The starting design was a 125-residue nanobody with no reliably predicted way of sitting on its target, a Nif11 domain-containing protein from Methylococcaceae. All structures and binding effects described here were inferred by computation, not observed.

Target sequence: MISSFREALEQARAALPDSSFAKQEGIDPELIHRINAALGSTDTNDAQLKQLLIESRIALPTAWQNHGGCSEELLDTIDRAILK

Starting nanobody: QVQLQESGGGLVQAGGSLRLSCTTSGFTFSKTIISWFRQAPGEEREFVGEILVNTGYRRYADSVKGRFTISRDNAKNTFYLQMNSLKTEDTAVYYCARLAVDYSGGYFYLGFDPWGQGTQVTVSS

The predicted pose of the binder on its target:
Amino acid sequence: MISSFREALEQARAALPDSSFAKQEGIDPELIHRINAALGSTDTNDAQLKQLLIESRIALPTAWQNHGGCSEELLDTIDRAILK
Amino acid sequence: QVQLQESGGGLVQAGGSLRLSCTTSGFTFSKTIISWFRQAPGEEREFVGEILVNTGYRRYADSVKGRFTISRDNAKNTFYLQMNSLKTEDTAVYYCARLAVDYSGGYFYLGFDPWGQGTQVTVSS
Repeated sequence: MISSFREALEQARAALPDSSFAKQEGIDPELIHRINAALGSTDTNDAQLKQLLIESRIALPTAWQNHGGCSEELLDTIDRAILK
Repeated sequence: QVQLQESGGGLVQAGGSLRLSCTTSGFTFSKTIISWFRQAPGEEREFVGEILVNTGYRRYADSVKGRFTISRDNAKNTFYLQMNSLKTEDTAVYYCARLAVDYSGGYFYLGFDPWGQGTQVTVSS
């Protein structure tokens, strides 16, 4: 079965800024690089994906405050995945 | 281990106000969200609102926007939920929760933990 953490992290990544704009949005560019690397690798395990998903969940409201692509449905989706 | 304690619940008439408190064990990370949830009998736990500790950013469920406000006492490790214009549908047990990424022993601790024991709010008509 495809990991629910990977699916949620892909959605979170789509709502976060690219690394070149991340600092302007109050987001650590290194988080963006780590997410991209994790999603681009088949070797990333569920613990690593969950960690990045939680970091993304914390970062997304900041991006929303500064006109990021965050939705409340996305936050609920992420929360349901983290709580498993 | 961080503990969260809710207090301030009680019985209030519709249209009234209450302020709930969420007290931490004195340890709050900068990368922390403090969230309020509520649960009525026979229903799933429902998001009420949250505050991102490092920026003060707040968001609320549509059902409580304009009536509820989250704040923090900078001199204390206490977060407040001010509930105004209360309605009977606000009757529930209210919980506060923490989402954080901690570093301990070379690993991050993850998740919405720990849940508080909750405080009962009952709004009578």

Residues were numbered sequentially along each chain, not by an antibody scheme. Each round mutated the incumbent, the best design up to that point.

## Round 1

With I33P/F108Q, computed binding went down. The mutations put a backbone-restricting proline in the binder's CDR1 loop and traded an aromatic ring in CDR3 for an amide. Neither design had a dependable pose, so contacts could not explain the loss.

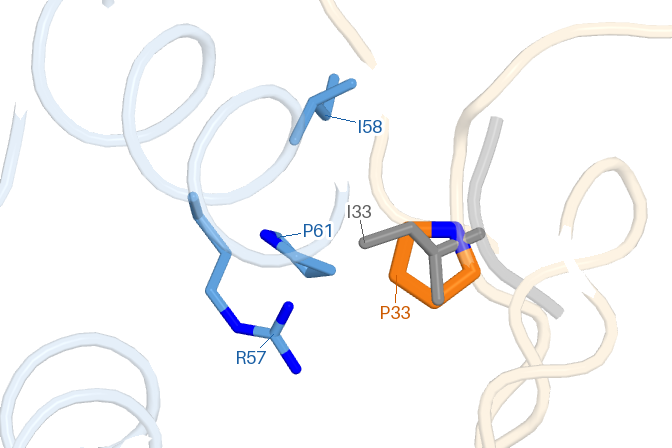
I33P beside target Arg57, Ile58 and Pro61, with the old side chain gray, the new one orange and target residues blue. Only one of the repeated predictions is pictured each time, with dashes for its possible hydrogen bonds; the text counts only contacts that most of the models share.

## Round 2

R59T made the modelled interface deteriorate. A long, positive side chain in CDR2 became short and neutral, but the nanobody's placement remained uncertain, as did the cause.

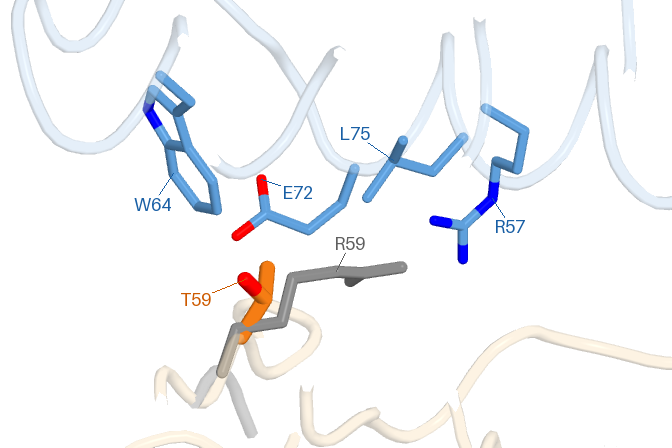
R59T with target Arg57, Trp64, Glu72 and Leu75.

## Round 3

K31F/L99I lowered computed binding, and the starting design remained the incumbent. An aromatic ring in CDR1 and a β-branched side chain in CDR3 still yielded no trustworthy pose to interpret.

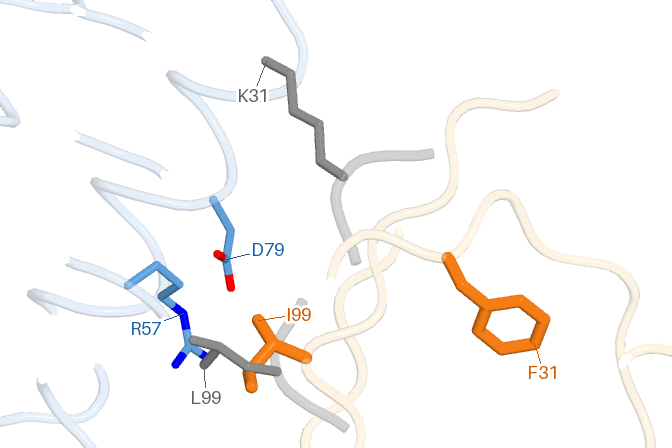
K31F/L99I near target Arg57 and Asp79, with the old binder laid onto the new pose.

## Round 4

K31N/A100G sent computed binding sharply up and became the incumbent. The nanobody now had a defined position, with its Asn31 (CDR1) grazing target Ile58 and its Gly100 (CDR3) brushing target Ile54 and Ile58. Such light contacts suggested that shedding bulk or charge let the loops settle against these hydrophobic helix residues, though neither mutation was tested alone.

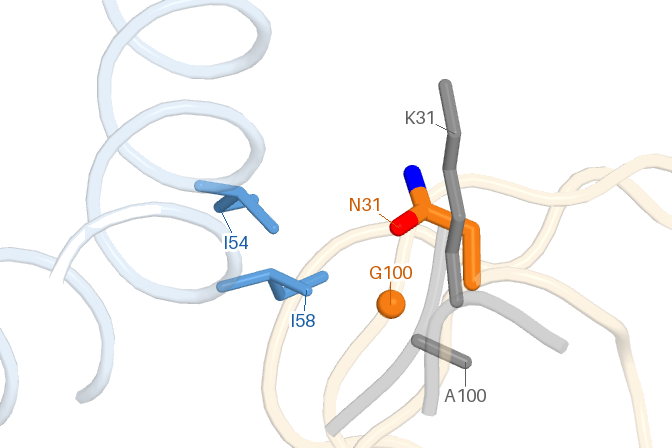
K31N/A100G with target Ile54 and Ile58.

## Round 5

The modelled interface improved with L52N, which was carried forward. In CDR2, Leu52 had rested on target Pro61, whereas the polar asparagine only skimmed target Ile58 and Thr62. Binder Leu110 also lost its packing against target Lys50, so the contacts did not account for the gain.

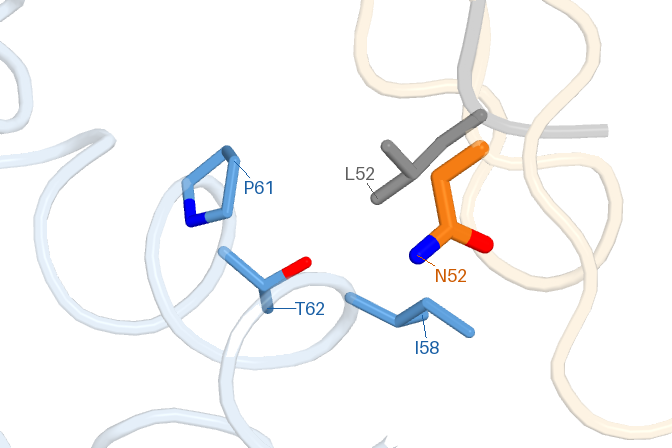
L52N among target Ile58, Pro61 and Thr62.

## Round 6

L110G left computed binding about level and was not adopted. Leu110 in CDR3 had packed against target Gln51 and Ile54, while glycine made only faint contact with target Lys50 and Ile54. The leucine's packing therefore seemed dispensable in this design.

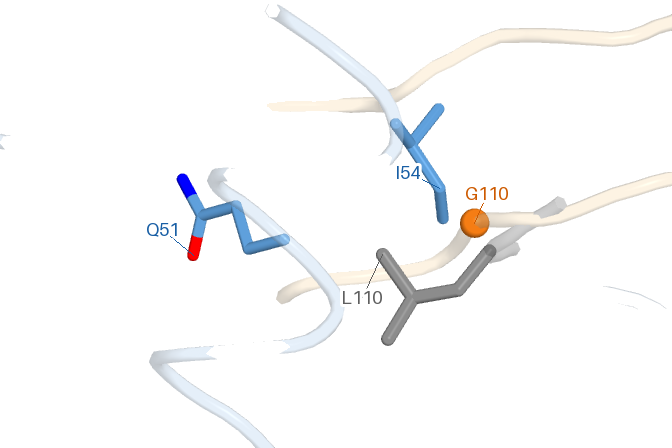
L110G beside target Gln51 and Ile54.

## Round 7

Under L110I/F112Y, the modelled interface deteriorated. In CDR3, Ile110 kept no stable hold on the target. Binder Tyr112 added hydrogen bonds to target Arg57 and Asp79 and retained phenylalanine's packing against Asp79 and Leu83, but lost Ile82. Since glycine had been tolerated at 110, isoleucine's branching may have disturbed the loop, but the two effects could not be separated.

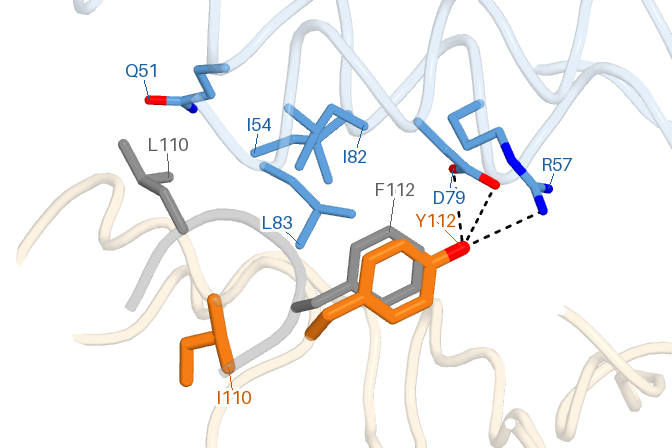
L110I/F112Y with target Gln51, Ile54, Arg57, Asp79, Ile82 and Leu83.

## Round 8

Computed binding fell steeply with E50L. Glu50 in CDR2 had formed a salt bridge with target Arg57, and with leucine there the nanobody could no longer be placed reliably. A hydrocarbon side chain cannot balance arginine's charge, so this ion pair was probably an anchor.

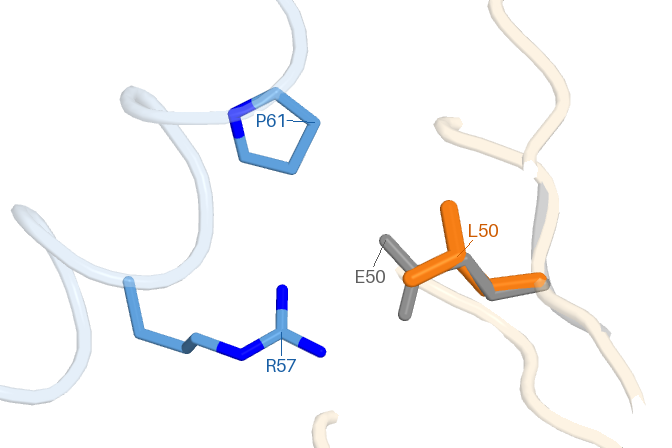
E50L near target Arg57 and Pro61, with the variant laid onto the earlier pose.

## Round 9

Y57V/R59K caused a large deterioration in the modelled interface. In CDR2, Val57 still lay against target Pro61 and Gln65, and Lys59 still met target Leu75 while avoiding the old arginine's closeness to the like-charged target Arg57. Binder Thr55 even gained a hydrogen bond to target Thr62. These contacts left the loss unexplained.

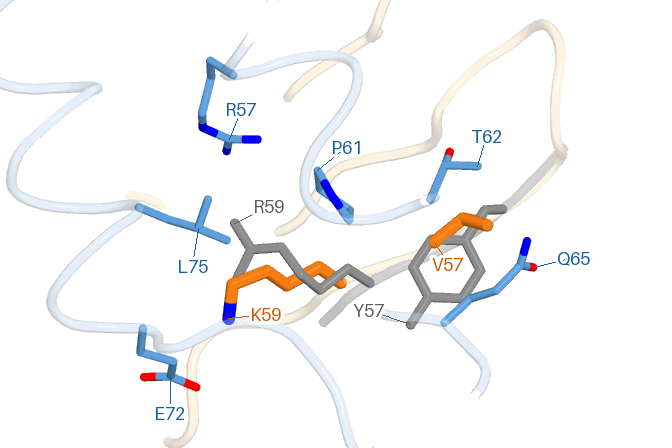
Y57V/R59K with target Arg57, Pro61, Thr62, Gln65, Glu72 and Leu75.

## Round 10

V101T/F112Y raised computed binding, and both CDR3 mutations joined the incumbent. Binder Thr101, similar in shape to valine, kept the packing against target Gln51 and Ile54. Binder Tyr112 hydrogen-bonded to target Arg57 and Asp79, this time preserving the ring's contacts with Asp79, Ile82 and Leu83. Framework Glu44 also gained a salt bridge to target Arg80. Adding polar bonds without sacrificing packing was a plausible reason for the gain, although neither mutation could take sole credit.

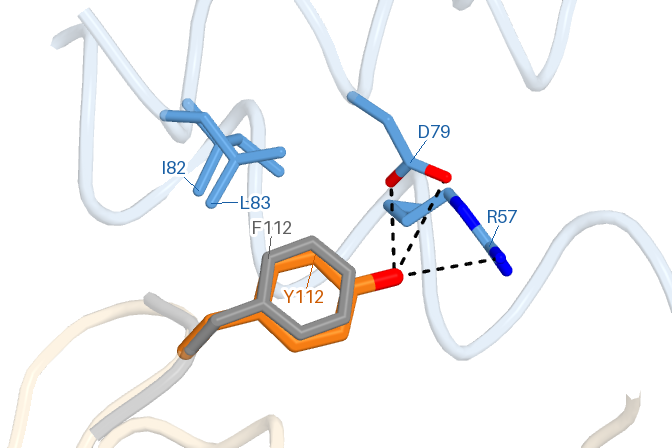
F112Y among target Arg57, Asp79, Ile82 and Leu83.

## Round 11

After T55S/L110W, computed binding went down. Ser55 in CDR2 turned a glancing contact with target Thr62 into a hydrogen bond, and Trp110 in CDR3 reached target Ala47 instead of Lys50. Binder Leu99 picked up target Ile82, but binder Glu44 lost target Arg80 and binder Thr101 lost target Gln51. The bulky indole may have shifted the nanobody, costing more than the new contacts returned.

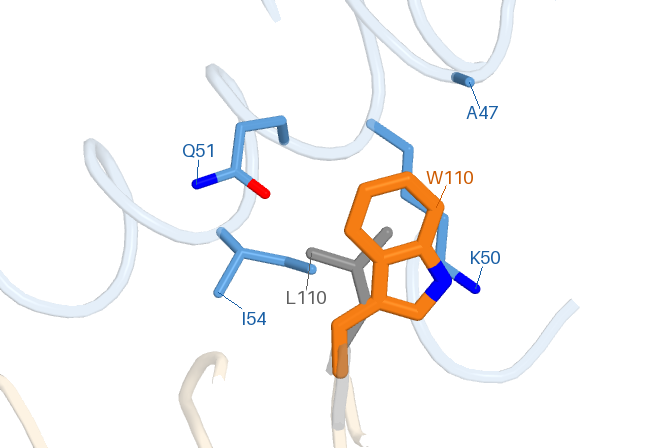
L110W with target Ala47, Lys50, Gln51 and Ile54.

## Round 12

The modelled interface deteriorated severely with G111Q. Gly111 in CDR3 had lain just within reach of target Ile54 and Ile82, and the glutamine variant had no settled pose. There was probably little room for a side chain, or the loop needed a backbone shape that glycine adopts more easily.

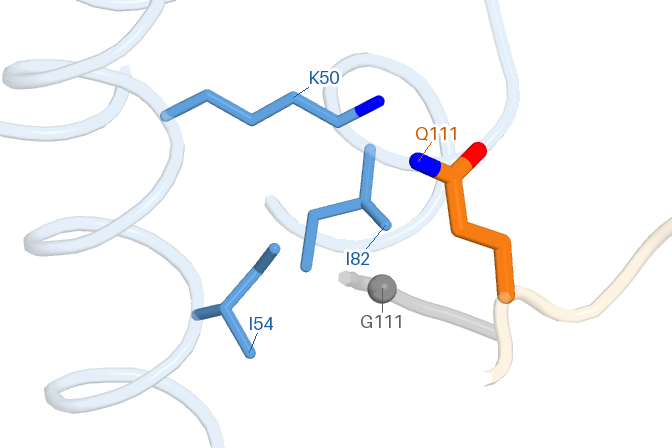
G111Q near target Lys50, Ile54 and Ile82, with the variant laid onto the earlier pose.

## Round 13

N31K/N52L, restoring two starting residues, brought computed binding down. Binder Asn31 had by now packed against target Ile58, whereas lysine only grazed it and target Asp28. Binder Leu52 returned to target Pro61, but the bonds from binder Glu44 to target Arg80 and from binder Tyr112 to target Arg57 disappeared. The result agreed with round 5, without isolating position 31.

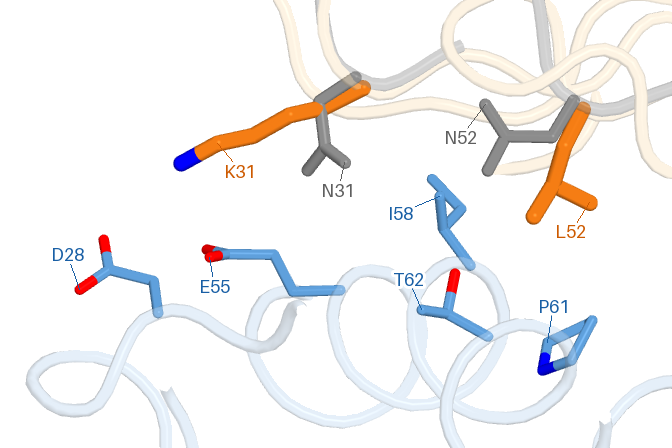
N31K/N52L with target Asp28, Glu55, Ile58, Pro61 and Thr62.

## Round 14

Y112R drove computed binding far down. The CDR3 tyrosine had linked target Arg57 to the patch of Asp79, Ile82 and Leu83, and without it the pose became uncertain. Arginine likely replaced the ring's packing poorly while bringing a positive charge toward target Arg57.

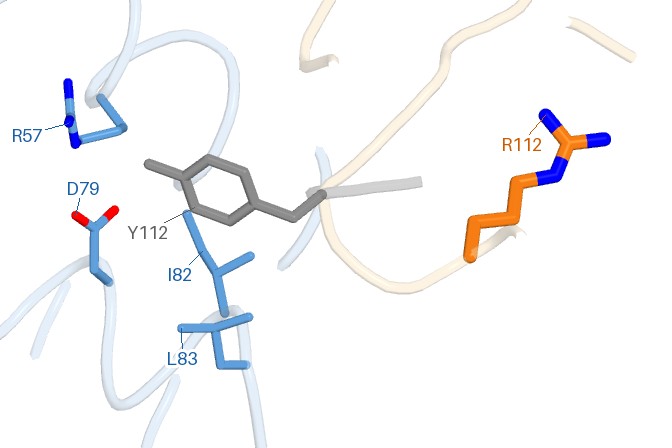
Y112R near target Arg57, Asp79, Ile82 and Leu83, with the variant laid onto the earlier pose.

## Round 15

With L99D/Y112N, the modelled interface deteriorated greatly. Leu99 in CDR3 had nestled against target Ile54, Arg57 and Ile58, and no dependable pose survived the double change. Burying a carboxylate beside isoleucines is costly, and asparagine was probably too short to stand in for binder Tyr112. Either could have been responsible.

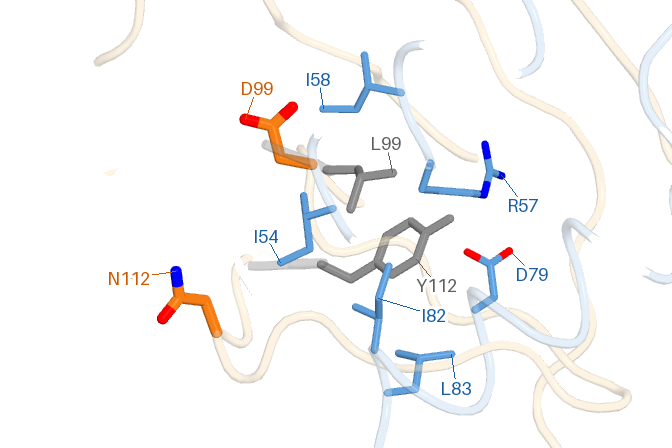
L99D/Y112N near target Ile54, Arg57, Ile58, Asp79, Ile82 and Leu83, with the variant laid onto the earlier pose.

## Round 16

T101V/L110K produced a large drop in computed binding. In CDR3, Val101 kept threonine's partners and added target Glu55, while Lys110 only brushed target Ile54 where leucine had covered Lys50, Gln51 and Ile54. Valine at 101 and glycine at 110 had both been tolerated earlier, so a new positive charge near target Lys50 seemed a likelier cause than lost packing alone.

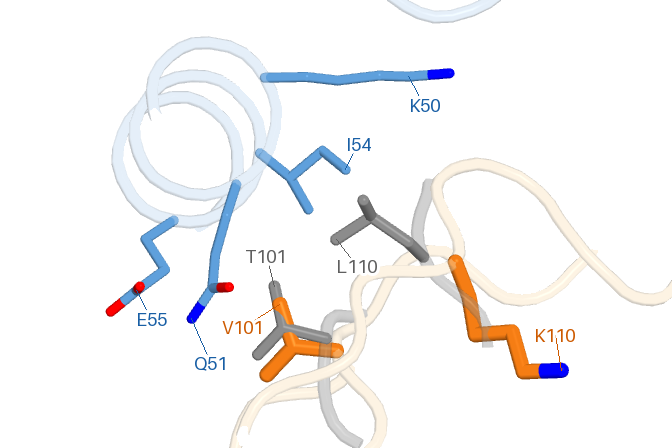
T101V/L110K with target Lys50, Gln51, Ile54 and Glu55.

## Round 17

Computed binding declined with R59Y. Tyrosine at this CDR2 position kept the contact with target Leu75 and removed a like charge near target Arg57, but gave up the salt bridge that arginine by then made with target Glu72. That attraction apparently outweighed the repulsion in this pose.

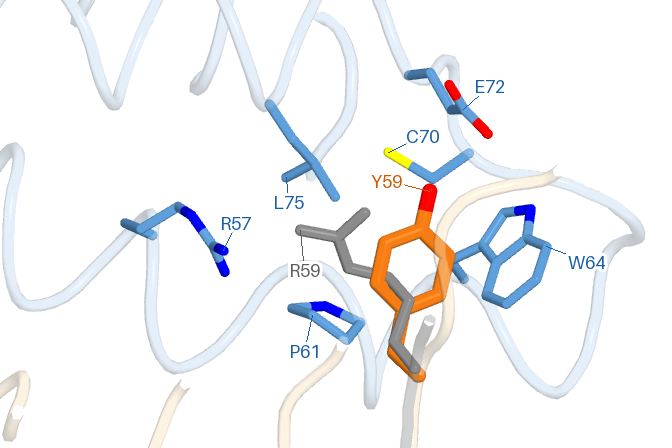
R59Y among target residues including Arg57, Trp64, Glu72 and Leu75.

## Round 18

Y57G/T101S made the modelled interface deteriorate. In CDR2, Gly57 only skimmed target Gln65, where tyrosine had leaned on both Pro61 and Gln65. In CDR3, Ser101 lost target Ile54 and made just light contact with Gln51 and Glu55. The bridge from binder Glu44 to target Arg80 also vanished. Together, the smaller residues probably left the target helix too loosely covered.

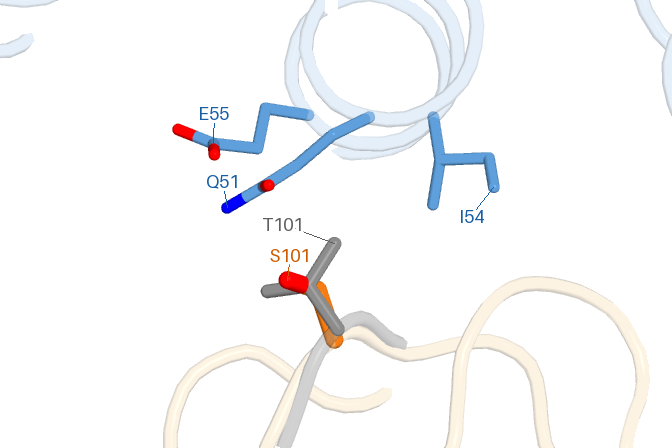
T101S beside target Gln51, Ile54 and Glu55.

## The final design

The best design was the incumbent from round 10, carrying K31N/L52N/A100G/V101T/F112Y. Its computed binding was far above that of the start, although its interface was predicted with only moderate confidence.

Final nanobody: QVQLQESGGGLVQAGGSLRLSCTTSGFTFSNTIISWFRQAPGEEREFVGEINVNTGYRRYADSVKGRFTISRDNAKNTFYLQMNSLKTEDTAVYYCARLGTDYSGGYFYLGYDPWGQGTQVTVSS

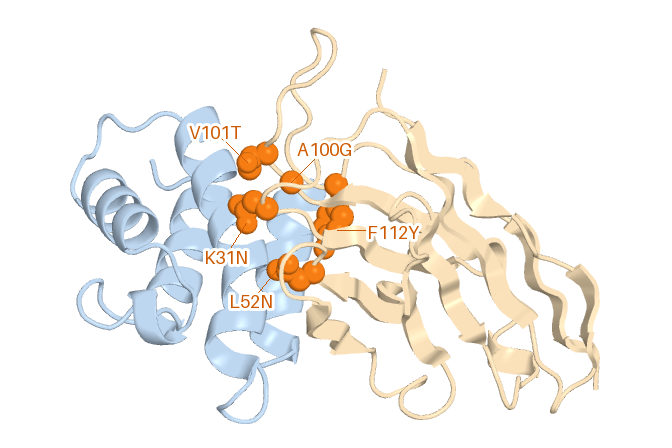
The whole final complex, with the target pale blue, the binder pale orange and side chains that differ from the start as orange spheres.

## What the target wanted

The predictions favored a binder that combined packing around target Ile54 and Ile58 with polar partners for target Arg57. Binder Asn31, Ile33, Leu99, Thr101 and Leu110 covered the isoleucines. An acidic side chain at binder position 50 paired with Arg57, while a tyrosine at 112 hydrogen-bonded to target Arg57 and Asp79 and packed against Ile82 and Leu83. Single mutations gave strong support to both of those positions.

Around this core, the models favored a binder arginine at 59 facing target Glu72, asparagine over leucine at 52, and glycine at 111. Support was less direct for binder Gly100, for binder Tyr57 against target Pro61 and Gln65, and for binder Glu44 opposite target Arg80, since none was changed alone.

The predictions argued against removing the charge at binder position 50 or 59, replacing the ring at 112 or putting a long side chain at 111. On the evidence of paired mutations, they also disfavored a charge at 99 or 110 and extra bulk at 110, even when the variant gained contacts elsewhere.